The surface we are looking at belongs to a nucleotidyltransferase from Bacteroidales. It spans helices, strands and loops, and it mixes hydrophobic side chains with aspartates and glutamates. The binder covering it is a nanobody. Its effects on binding are judged in silico, so every structure and outcome here is computed, not measured.

Here is the target: MSERDSIIQHLIEALPAFPIKKAWLFGSYAEGTATKDSDVDLLVTYDNEENISLFTIGGIISNLSDIIGKAVDIVEEDCLLPFARKSVDATKILIYERST

And here is the starting nanobody: QVQLQESGGGSVQAGGSLTLSCAASGYEYGPPYMGWFRQAPGKENEGVAAINARTDRITYADSVKGRFTISRDNAKDTVYLRMNSLKPEDTAIYYCASLGAGLGRVSHKIYWGQGTQVTVSS

Folding the sequences together gives this model.
């Protein structure tokens, strides 16, 4: 099992516990350019944005980082900078979507 | 490079007031999330107040509701914490934090200031 596949498996198992509706892997792990020191980049949408604060996001980042043993960065889908939109959209991998 | 600079800490008698400020710089655009955390001796870091500039939503810890007010000057990327009716239990190092992208970066990170001490004597 590749390091990326292992990371994705751990994320799939952990994400249901958090208020995240959808998550995509993007950045170096999605593009196949990751090194041992690379952060894991997640693009997310939330179940209910009204309930999300810096406290919530800090908790998610801390818990996910502990679970997967790597630094995790979270970008909200609507906060993705315009200059990065096309590249990220071309390479992102949907890894989690909450069913209702 | 991202910098967060706190100021306004100090010593005050119980019942007194202080206002902390935190100036943020080095972001690609103004960070959408800013807030304050605190750490008392021997305790874990706890969230105090946070503001989401995208939705204007403000969140407070229950222990500070009605006493503390967070506000933000988006033109300066500066956040303020007005602390009224201070109690000895509010004694802690207060850290400014933000979530956003540094210049030229796609990824968002949580950045932390160096902290400012608040001491409330009884």
């Amino acid at each position: 099992m590749s390091e990326r596949d292992s990371i994705i498996q751990h994320l799939i198992e952990a994400l249901p516990a958090f208020p995240i509706k959808k998550a995509w892997l993007f950045g170096s792990y999605a593009e196949g350019t990751a090194t041992k020191d690379s952060d894991v980049d997640l693009l997310v949408t939330y179940d209910n944005e009204e309930n999300i604060s810096l406290f919530t996001i800090g908790g998610i980042i801390s818990n996910l980082s502990d679970i997967i043993g790597k630094a995790v960065d979270i970008v909200e889908e609507d906060c993705l900078l315009p200059f990065a939109r096309k590249s990220v959209d071309a390479t992102k991998i949907l890894i989690y979507e909450r069913s209702t | 490079q991202v910098q967060l600079q706190e100021s306004g800490g100090g010593s005050v008698q119980a019942g007194g007031s202080l206002t902390l400020s935190c100036a943020a710089s080095g972001y690609e655009y103004g960070p959408p999330y800013m807030g304050w955390f605190r750490q008392a001796p021997g305790k874990e870091n706890e969230g105090v107040a946070a503001i989401n500039a995208r939705t204007d939503r403000i969140t407070y810890a229950d222990s500070v509701k009605g006493r503390f007010t967070i506000s933000r000057d988006n033109a300066k990327d500066t956040v303020y914490l007005r602390m009224n009716s201070l109690k000895p239990e509010d004694t802690a190092i207060y850290y400014c934090a933000s979530l956003g992208a540094g210049l030229g970066r796609v990824s968002h990170k949580i950045y932390w200031g160096q902290g400012t001490q608040v001491t409330v004597s009884s």

All three binding loops take part. In CDR1, Tyr33 lies against the target's Leu54 and Ile57. In CDR2, Arg54 forms salt bridges with the target's Glu49, Glu76 and Asp78. CDR3 stretches from the target's Ile57 to its Phe83 and Asp39. Each variant is built on the best design so far, which I call the working design.

We begin with Tyr33Trp + Ala97Gly, and the predicted result for binding is parity with the starting design. Tryptophan does much of what tyrosine does, covering the target's Ser53, Leu54 and Ile57 and hydrogen bonding to its Glu76, although binder Arg54 loses its salt bridge to that glutamate. Position 97, in CDR3, only grazes target Leu54 either way. Neither change is kept.

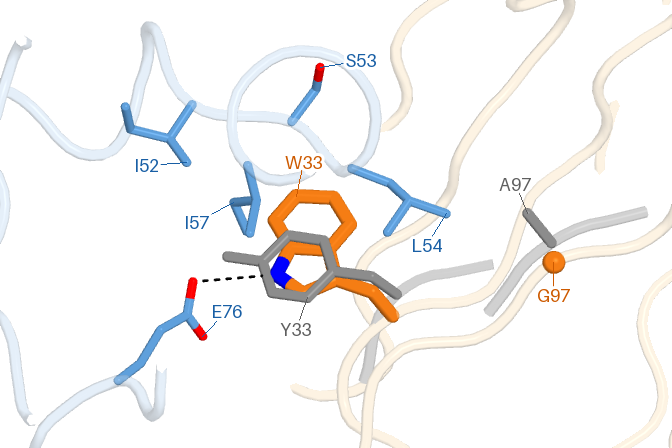
Tyr33Trp + Ala97Gly near target Leu54, Ile57 and Glu76, with old side chains gray, new ones orange and target residues blue. Each close-up shows one of several predicted models, with close polar atoms joined by dashes; the discussion ignores those that don't recur across predictions.

Leu99His + Gly102Ala, both in CDR3: a predicted improvement. Histidine keeps leucine's contact with target Ile57 and adds something a leucine side chain cannot make, a hydrogen bond to the backbone of target Ile74. Ala102 just brushes target Leu81, against which binder Ala101 now settles. The hydrogen bond is a plausible reason for the gain, but the changes come together, and both enter the working design.

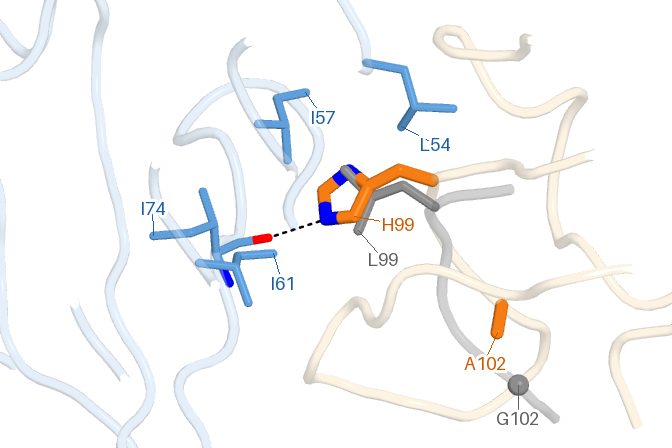
Leu99His + Gly102Ala with target Leu54, Ile57, Ile61 and Ile74.

Here is the binder carrying Gly30Ser + Tyr33Arg, which is predicted to outperform the working design. Position 30 in CDR1 has no lasting contact before or after. Arg33 gives up tyrosine's packing against target Ser53 and Leu54, but forms salt bridges with the target's Glu49 and Glu76 and a hydrogen bond to its Ile52 backbone. Arginine seems to suit this spot because its stem can lie along isoleucines while its charged tip reaches the acids. We carry both changes forward.

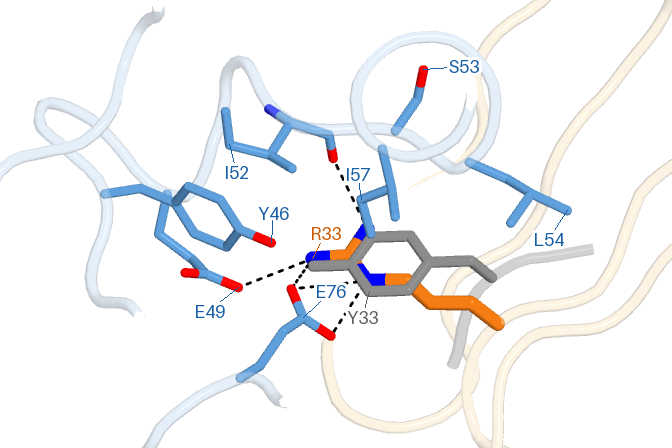
Tyr33Arg among target Glu49, Ile52, Ile57 and Glu76.

The Asn52Arg + Arg57Phe variant is expected to bind about as well as the working design. In CDR2, the new Arg52 pairs with target Glu49 and Asp78, but binder Arg33 and Arg54 both lose Glu49, so the salt bridges may simply be redistributed. Phe57 rests on target Glu50, as the arginine did. We keep neither change.

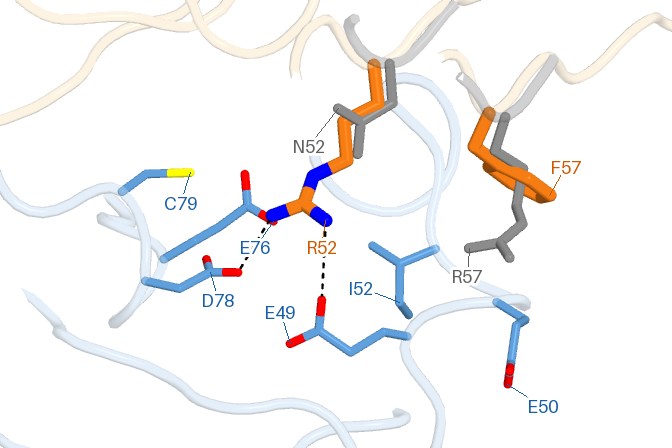
Asn52Arg + Arg57Phe near target Glu49, Glu50 and Asp78.

For Glu28Leu + Arg33Tyr, the computed result is a loss of binding relative to the working design. Tyrosine recovers its old packing and its hydrogen bond to target Glu76, but cannot replace arginine's salt bridges. Leu28, in CDR1, holds on to target Leu81 and lets go of Phe83. This suggests that the charge at position 33 matters, though position 28 may share the blame.

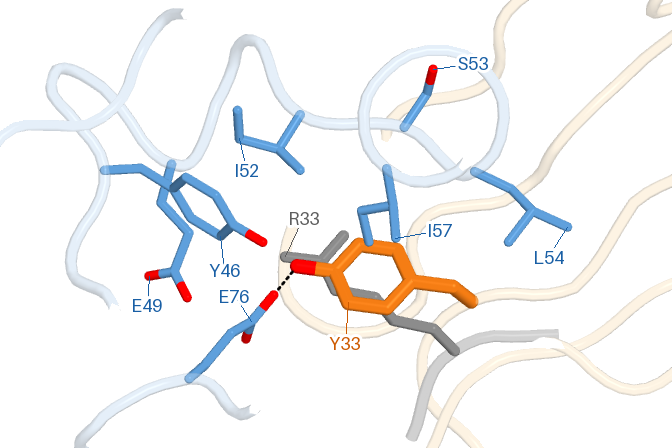
Arg33Tyr with target Glu49, Ser53, Leu54 and Glu76.

Gly35Phe + Ala101Ser on the target: a large predicted impairment. The nanobody can no longer be placed with confidence, so we have no new contacts to read. Gly35, in CDR1, sits just within reach of target Leu54, and a phenyl ring may not fit there. We cannot separate that from the change at position 101, beside target Leu81.

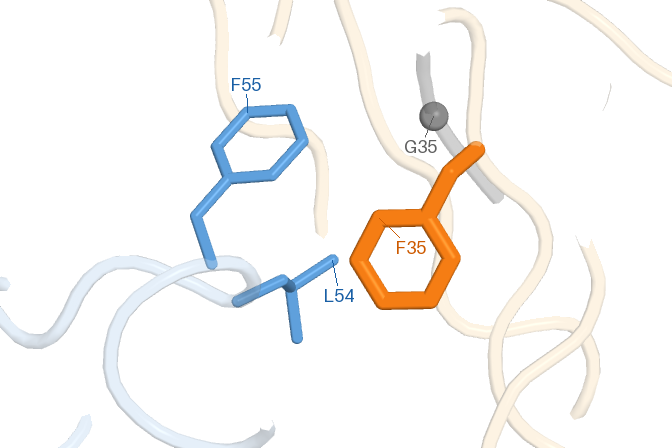
Gly35Phe beside target Leu54 and Phe55.

Now take the binder carrying His99Tyr + His108Ala, which falls far short of the working design in predicted binding. Tyr99 preserves the hydrogen bond to the target's Ile74 backbone and the contact with its Ile57. Further along CDR3, alanine is too short to reproduce the packing of His108 against target Val75 and Cys79, and binder Arg54 loses its salt bridges too. The missing ring at 108 is a reasonable suspect, though it is not tested alone.

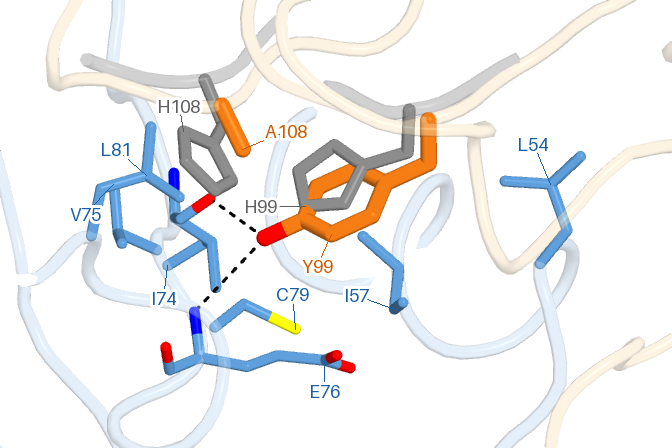
His99Tyr + His108Ala with target Ile57, Ile74, Val75 and Cys79.

The Glu28Ile + Arg33Phe variant is predicted to bind far worse. Phenylalanine covers the target's Ile52, Ser53, Leu54 and Ile57, but offers its Glu49 and Glu76 neither a charge nor a hydrogen bond. Ile28, like leucine earlier, loses target Phe83. Leaving those acids without a polar partner at position 33 may explain why this drop is steeper than the one with tyrosine.

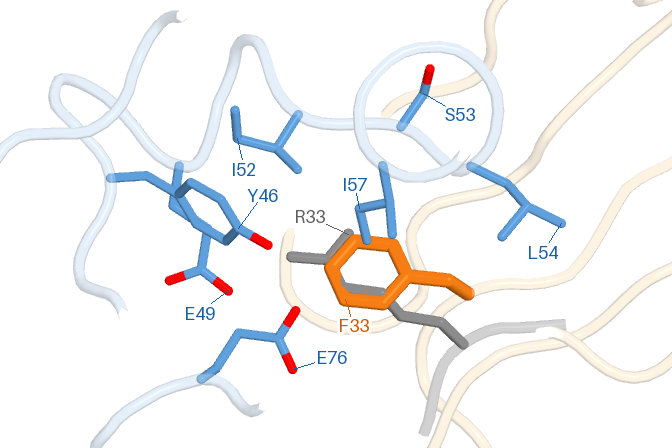
Arg33Phe among target Glu49, Ile52, Leu54, Ile57 and Glu76.

When we examine Arg54Ser + Thr59Ala, the modelled result is parity with the working design. Both changes shorten CDR2 side chains. Ser54 abandons the salt bridges to target Glu49 and Asp78, while Ala59 keeps target Phe55 and loses Ser53. The contacts alone would suggest a cost, so these particular salt bridges apparently contribute little here. The working design stays as it is.

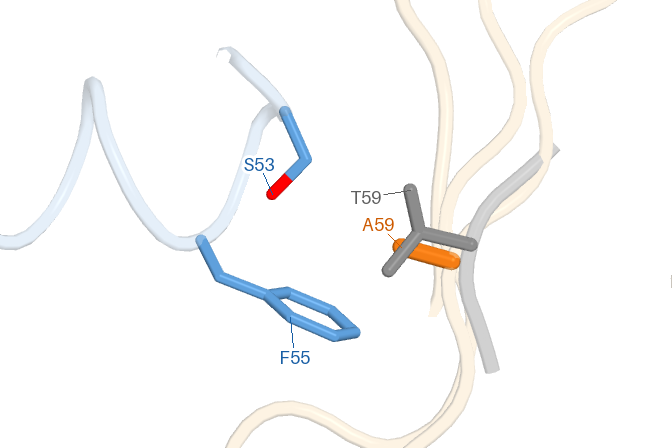
Thr59Ala beside target Ser53 and Phe55.

Ala53Leu + Leu103Pro on the target: a computed improvement. Neither position, one in CDR2 and one in CDR3, holds a contact before or after, so direct interactions do not explain it. Elsewhere, binder Pro32 meets target Cys79, binder His99 meets target Leu54, and binder Arg54 trades its salt bridge with target Glu49 for a hydrogen bond to the Asp78 backbone. Binder Glu28 comes away from target Leu81 and Phe83. Perhaps the loops settle differently, with proline stiffening CDR3. Both changes join the working design.

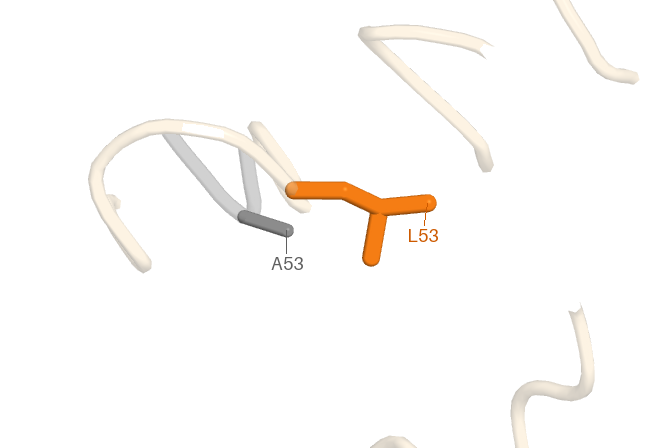
Ala53Leu, with no target residue near enough to be drawn.

Here is the binder carrying Arg33Gln + Arg54Glu, which is predicted to underperform the working design by a wide margin. No reliable arrangement of the complex emerges. The two arginines had paired with the target's Glu49, Glu76 and Asp78. Removing both positive charges and adding a negative one plausibly turns attraction into repulsion.

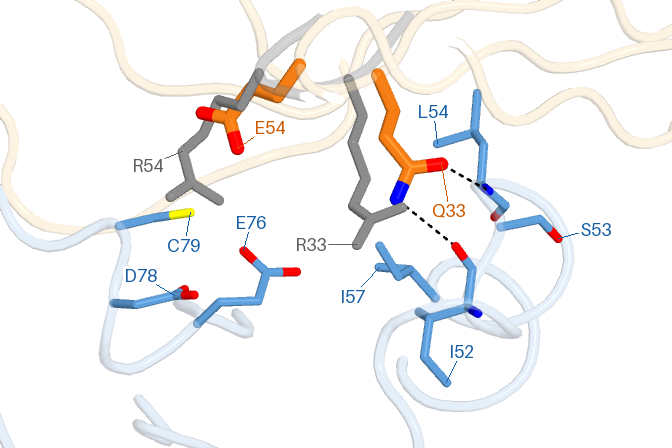
Arg33Gln + Arg54Glu with target Ile52, Glu76, Asp78 and Cys79.

The Arg33Ser + Lys109Tyr variant is expected to bind worse. Serine touches target Leu54 but reaches neither glutamate. In CDR3, tyrosine leans on target Asp73, where lysine had formed salt bridges with both Asp39 and Asp73. Two separate acidic patches lose a partner at once, and either could account for the decline.

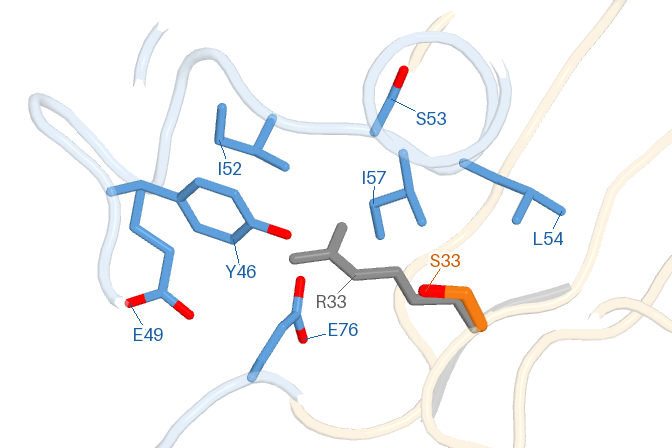
Arg33Ser among target Glu49, Leu54 and Glu76.

Turning to Arg33Gly + Arg54Gln, we find a large loss in predicted binding, and the nanobody's position on the target is uncertain. No negative charge is introduced this time, so losing the arginines that faced target Glu49, Glu76 and Asp78 may be enough. Glycine also leaves nothing to lie against the target's Ile52 and Ile57.

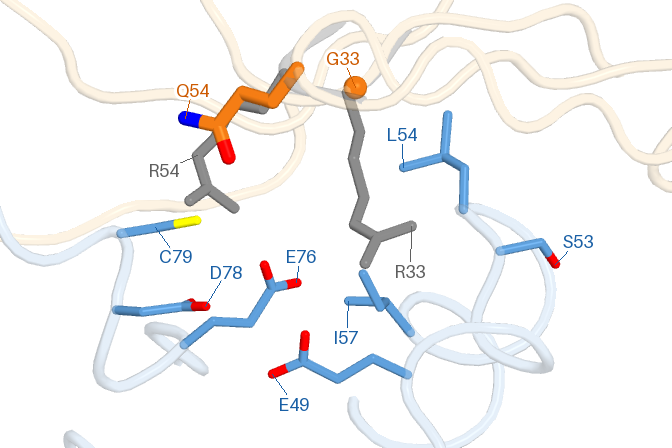
Arg33Gly + Arg54Gln with target Glu49, Ile57, Glu76 and Asp78.

Gly35Asp + Gly104Ala on the target: a severe impairment, as modelled. Asp35 gains a hydrogen bond to the backbone of target Leu54, yet binder Ala50 loses target Phe55 and binder Arg33 loses target Ile57. Position 104 in CDR3 skims target Phe83 either way. A charged side chain wedged beside a hydrophobic patch probably costs more than its hydrogen bond returns.

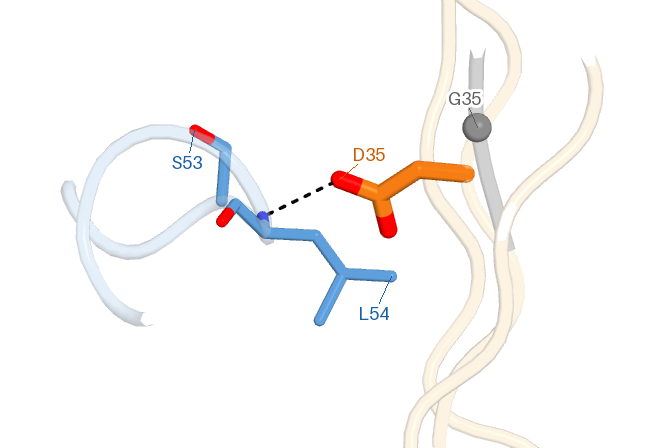
Gly35Asp beside target Ser53 and Leu54.

Next is the binder carrying Tyr29Asp + Gly35Asn, which trails far behind the working design in computed binding. Asn35 makes the same backbone hydrogen bond to target Leu54, and binder Ala50 and Thr59 both lose target Phe55. Asparagine is neutral, so crowding is the explanation that best fits phenylalanine, aspartate and asparagine alike. In CDR1, Asp29 still meets target Leu81, though swapping a ring for a charge there could also hurt.

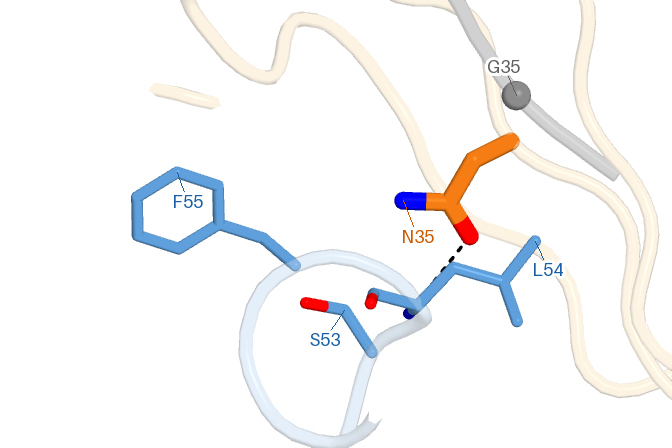
Gly35Asn beside target Ser53, Leu54 and Phe55.

The Ala50Ser + Ala101Lys variant is predicted to bind much worse. Ser50, in CDR2, keeps target Phe55 and adds a hydrogen bond to the Leu54 backbone, while Lys101 makes fuller contact with target Leu81. Those local gains do not explain the result. Both changes put polar groups by hydrophobic residues, which may unsettle the fit: binder His99 loses target Leu54, and binder Arg54 loses its hydrogen bond to the backbone of target Asp78.

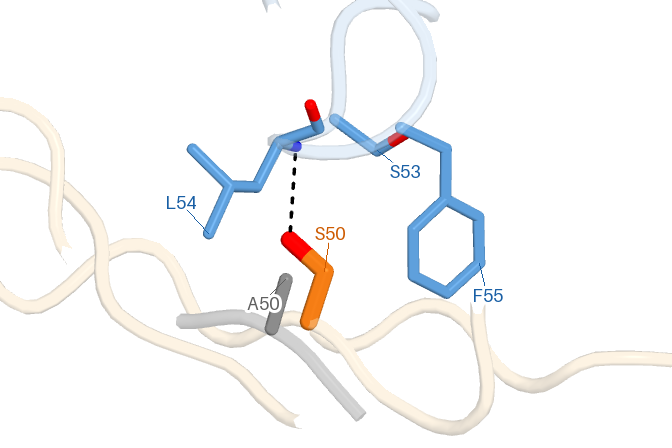
Ala50Ser with target Ser53, Leu54 and Phe55.

For Arg54Ser + His108Trp, the result is a large predicted loss relative to the working design. Ser54 lets go of target Asp78 and Cys79, while Trp108 retains histidine's contacts with target Val75 and Cys79. Binder Pro32, Arg33 and His99 each lose some packing. Since serine at 54 was tolerated earlier, the bulky tryptophan may be responsible, but Arg54 has since changed its contacts and may now matter more.

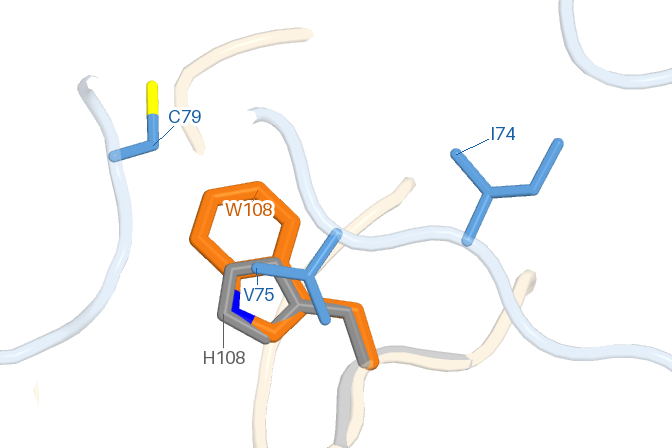
His108Trp beside target Ile74, Val75 and Cys79.

His99Tyr + His108Pro on the target: a predicted impairment. Tyr99 reproduces histidine's contacts, including the hydrogen bond to the target's Ile74 backbone. Pro108 lies against target Ile74 and Val75 but no longer reaches Cys79. That again suggests position 108, although tyrosine at 99 never appears without a change there. Neither change is kept.

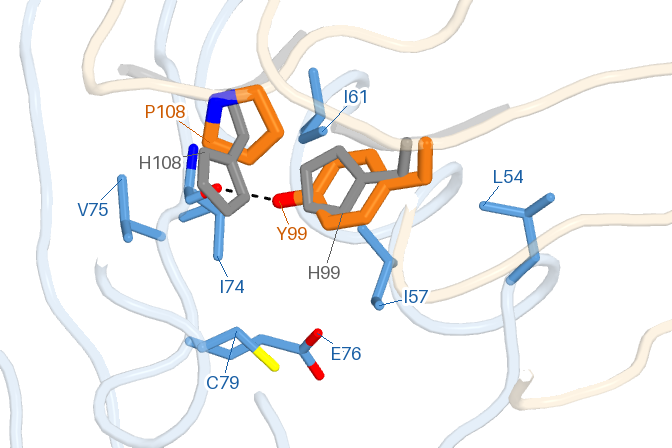
His99Tyr + His108Pro with target Ile57, Ile74, Val75 and Cys79.

The best design overall therefore carries Gly30Ser + Tyr33Arg + Ala53Leu + Leu99His + Gly102Ala + Leu103Pro, and it is predicted to bind far better than the starting nanobody, with a confidently modelled interface.

Here is its sequence: QVQLQESGGGSVQAGGSLTLSCAASGYEYSPPRMGWFRQAPGKENEGVAAINLRTDRITYADSVKGRFTISRDNAKDTVYLRMNSLKPEDTAIYYCASHGAAPGRVSHKIYWGQGTQVTVSS

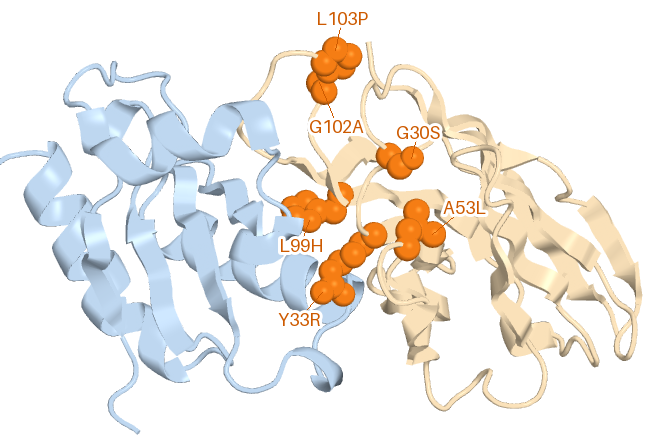
The whole final complex, with the target pale blue, the binder pale orange and the side chains that differ from the start as orange spheres.

So what does this target want from a binder? The predictions favor well-placed positive charge, above all an arginine at binder position 33, reaching the target's Glu49 and Glu76 while lying along its Ile52 and Ile57. They also support keeping Lys109 opposite target Asp39 and Asp73. The case for binder Arg54, facing target Asp78, is mixed, and moving an arginine from position 57 to 52 brings no gain.

In CDR3, they favor histidine at 99, which combines packing with a hydrogen bond to the target's Ile74 backbone, and histidine at 108, fitted against target Val75 and Cys79. The hydrophobic patches stay covered, with binder Phe37 and Ala50 on target Phe55, binder Tyr29 on target Leu81, and binder Val106 on target Phe26 and Phe83. Away from direct contact, the binder's Leu53 and Pro103 are favored as a pair.

As for what to avoid, remembering that every change here comes with a partner, the predictions argue against removing the charge at 33, replacing the glycine at 35, shrinking or enlarging the histidine at 108, and making 50 and 101 polar together. A new hydrogen bond is unlikely to pay if it disturbs the packing around it.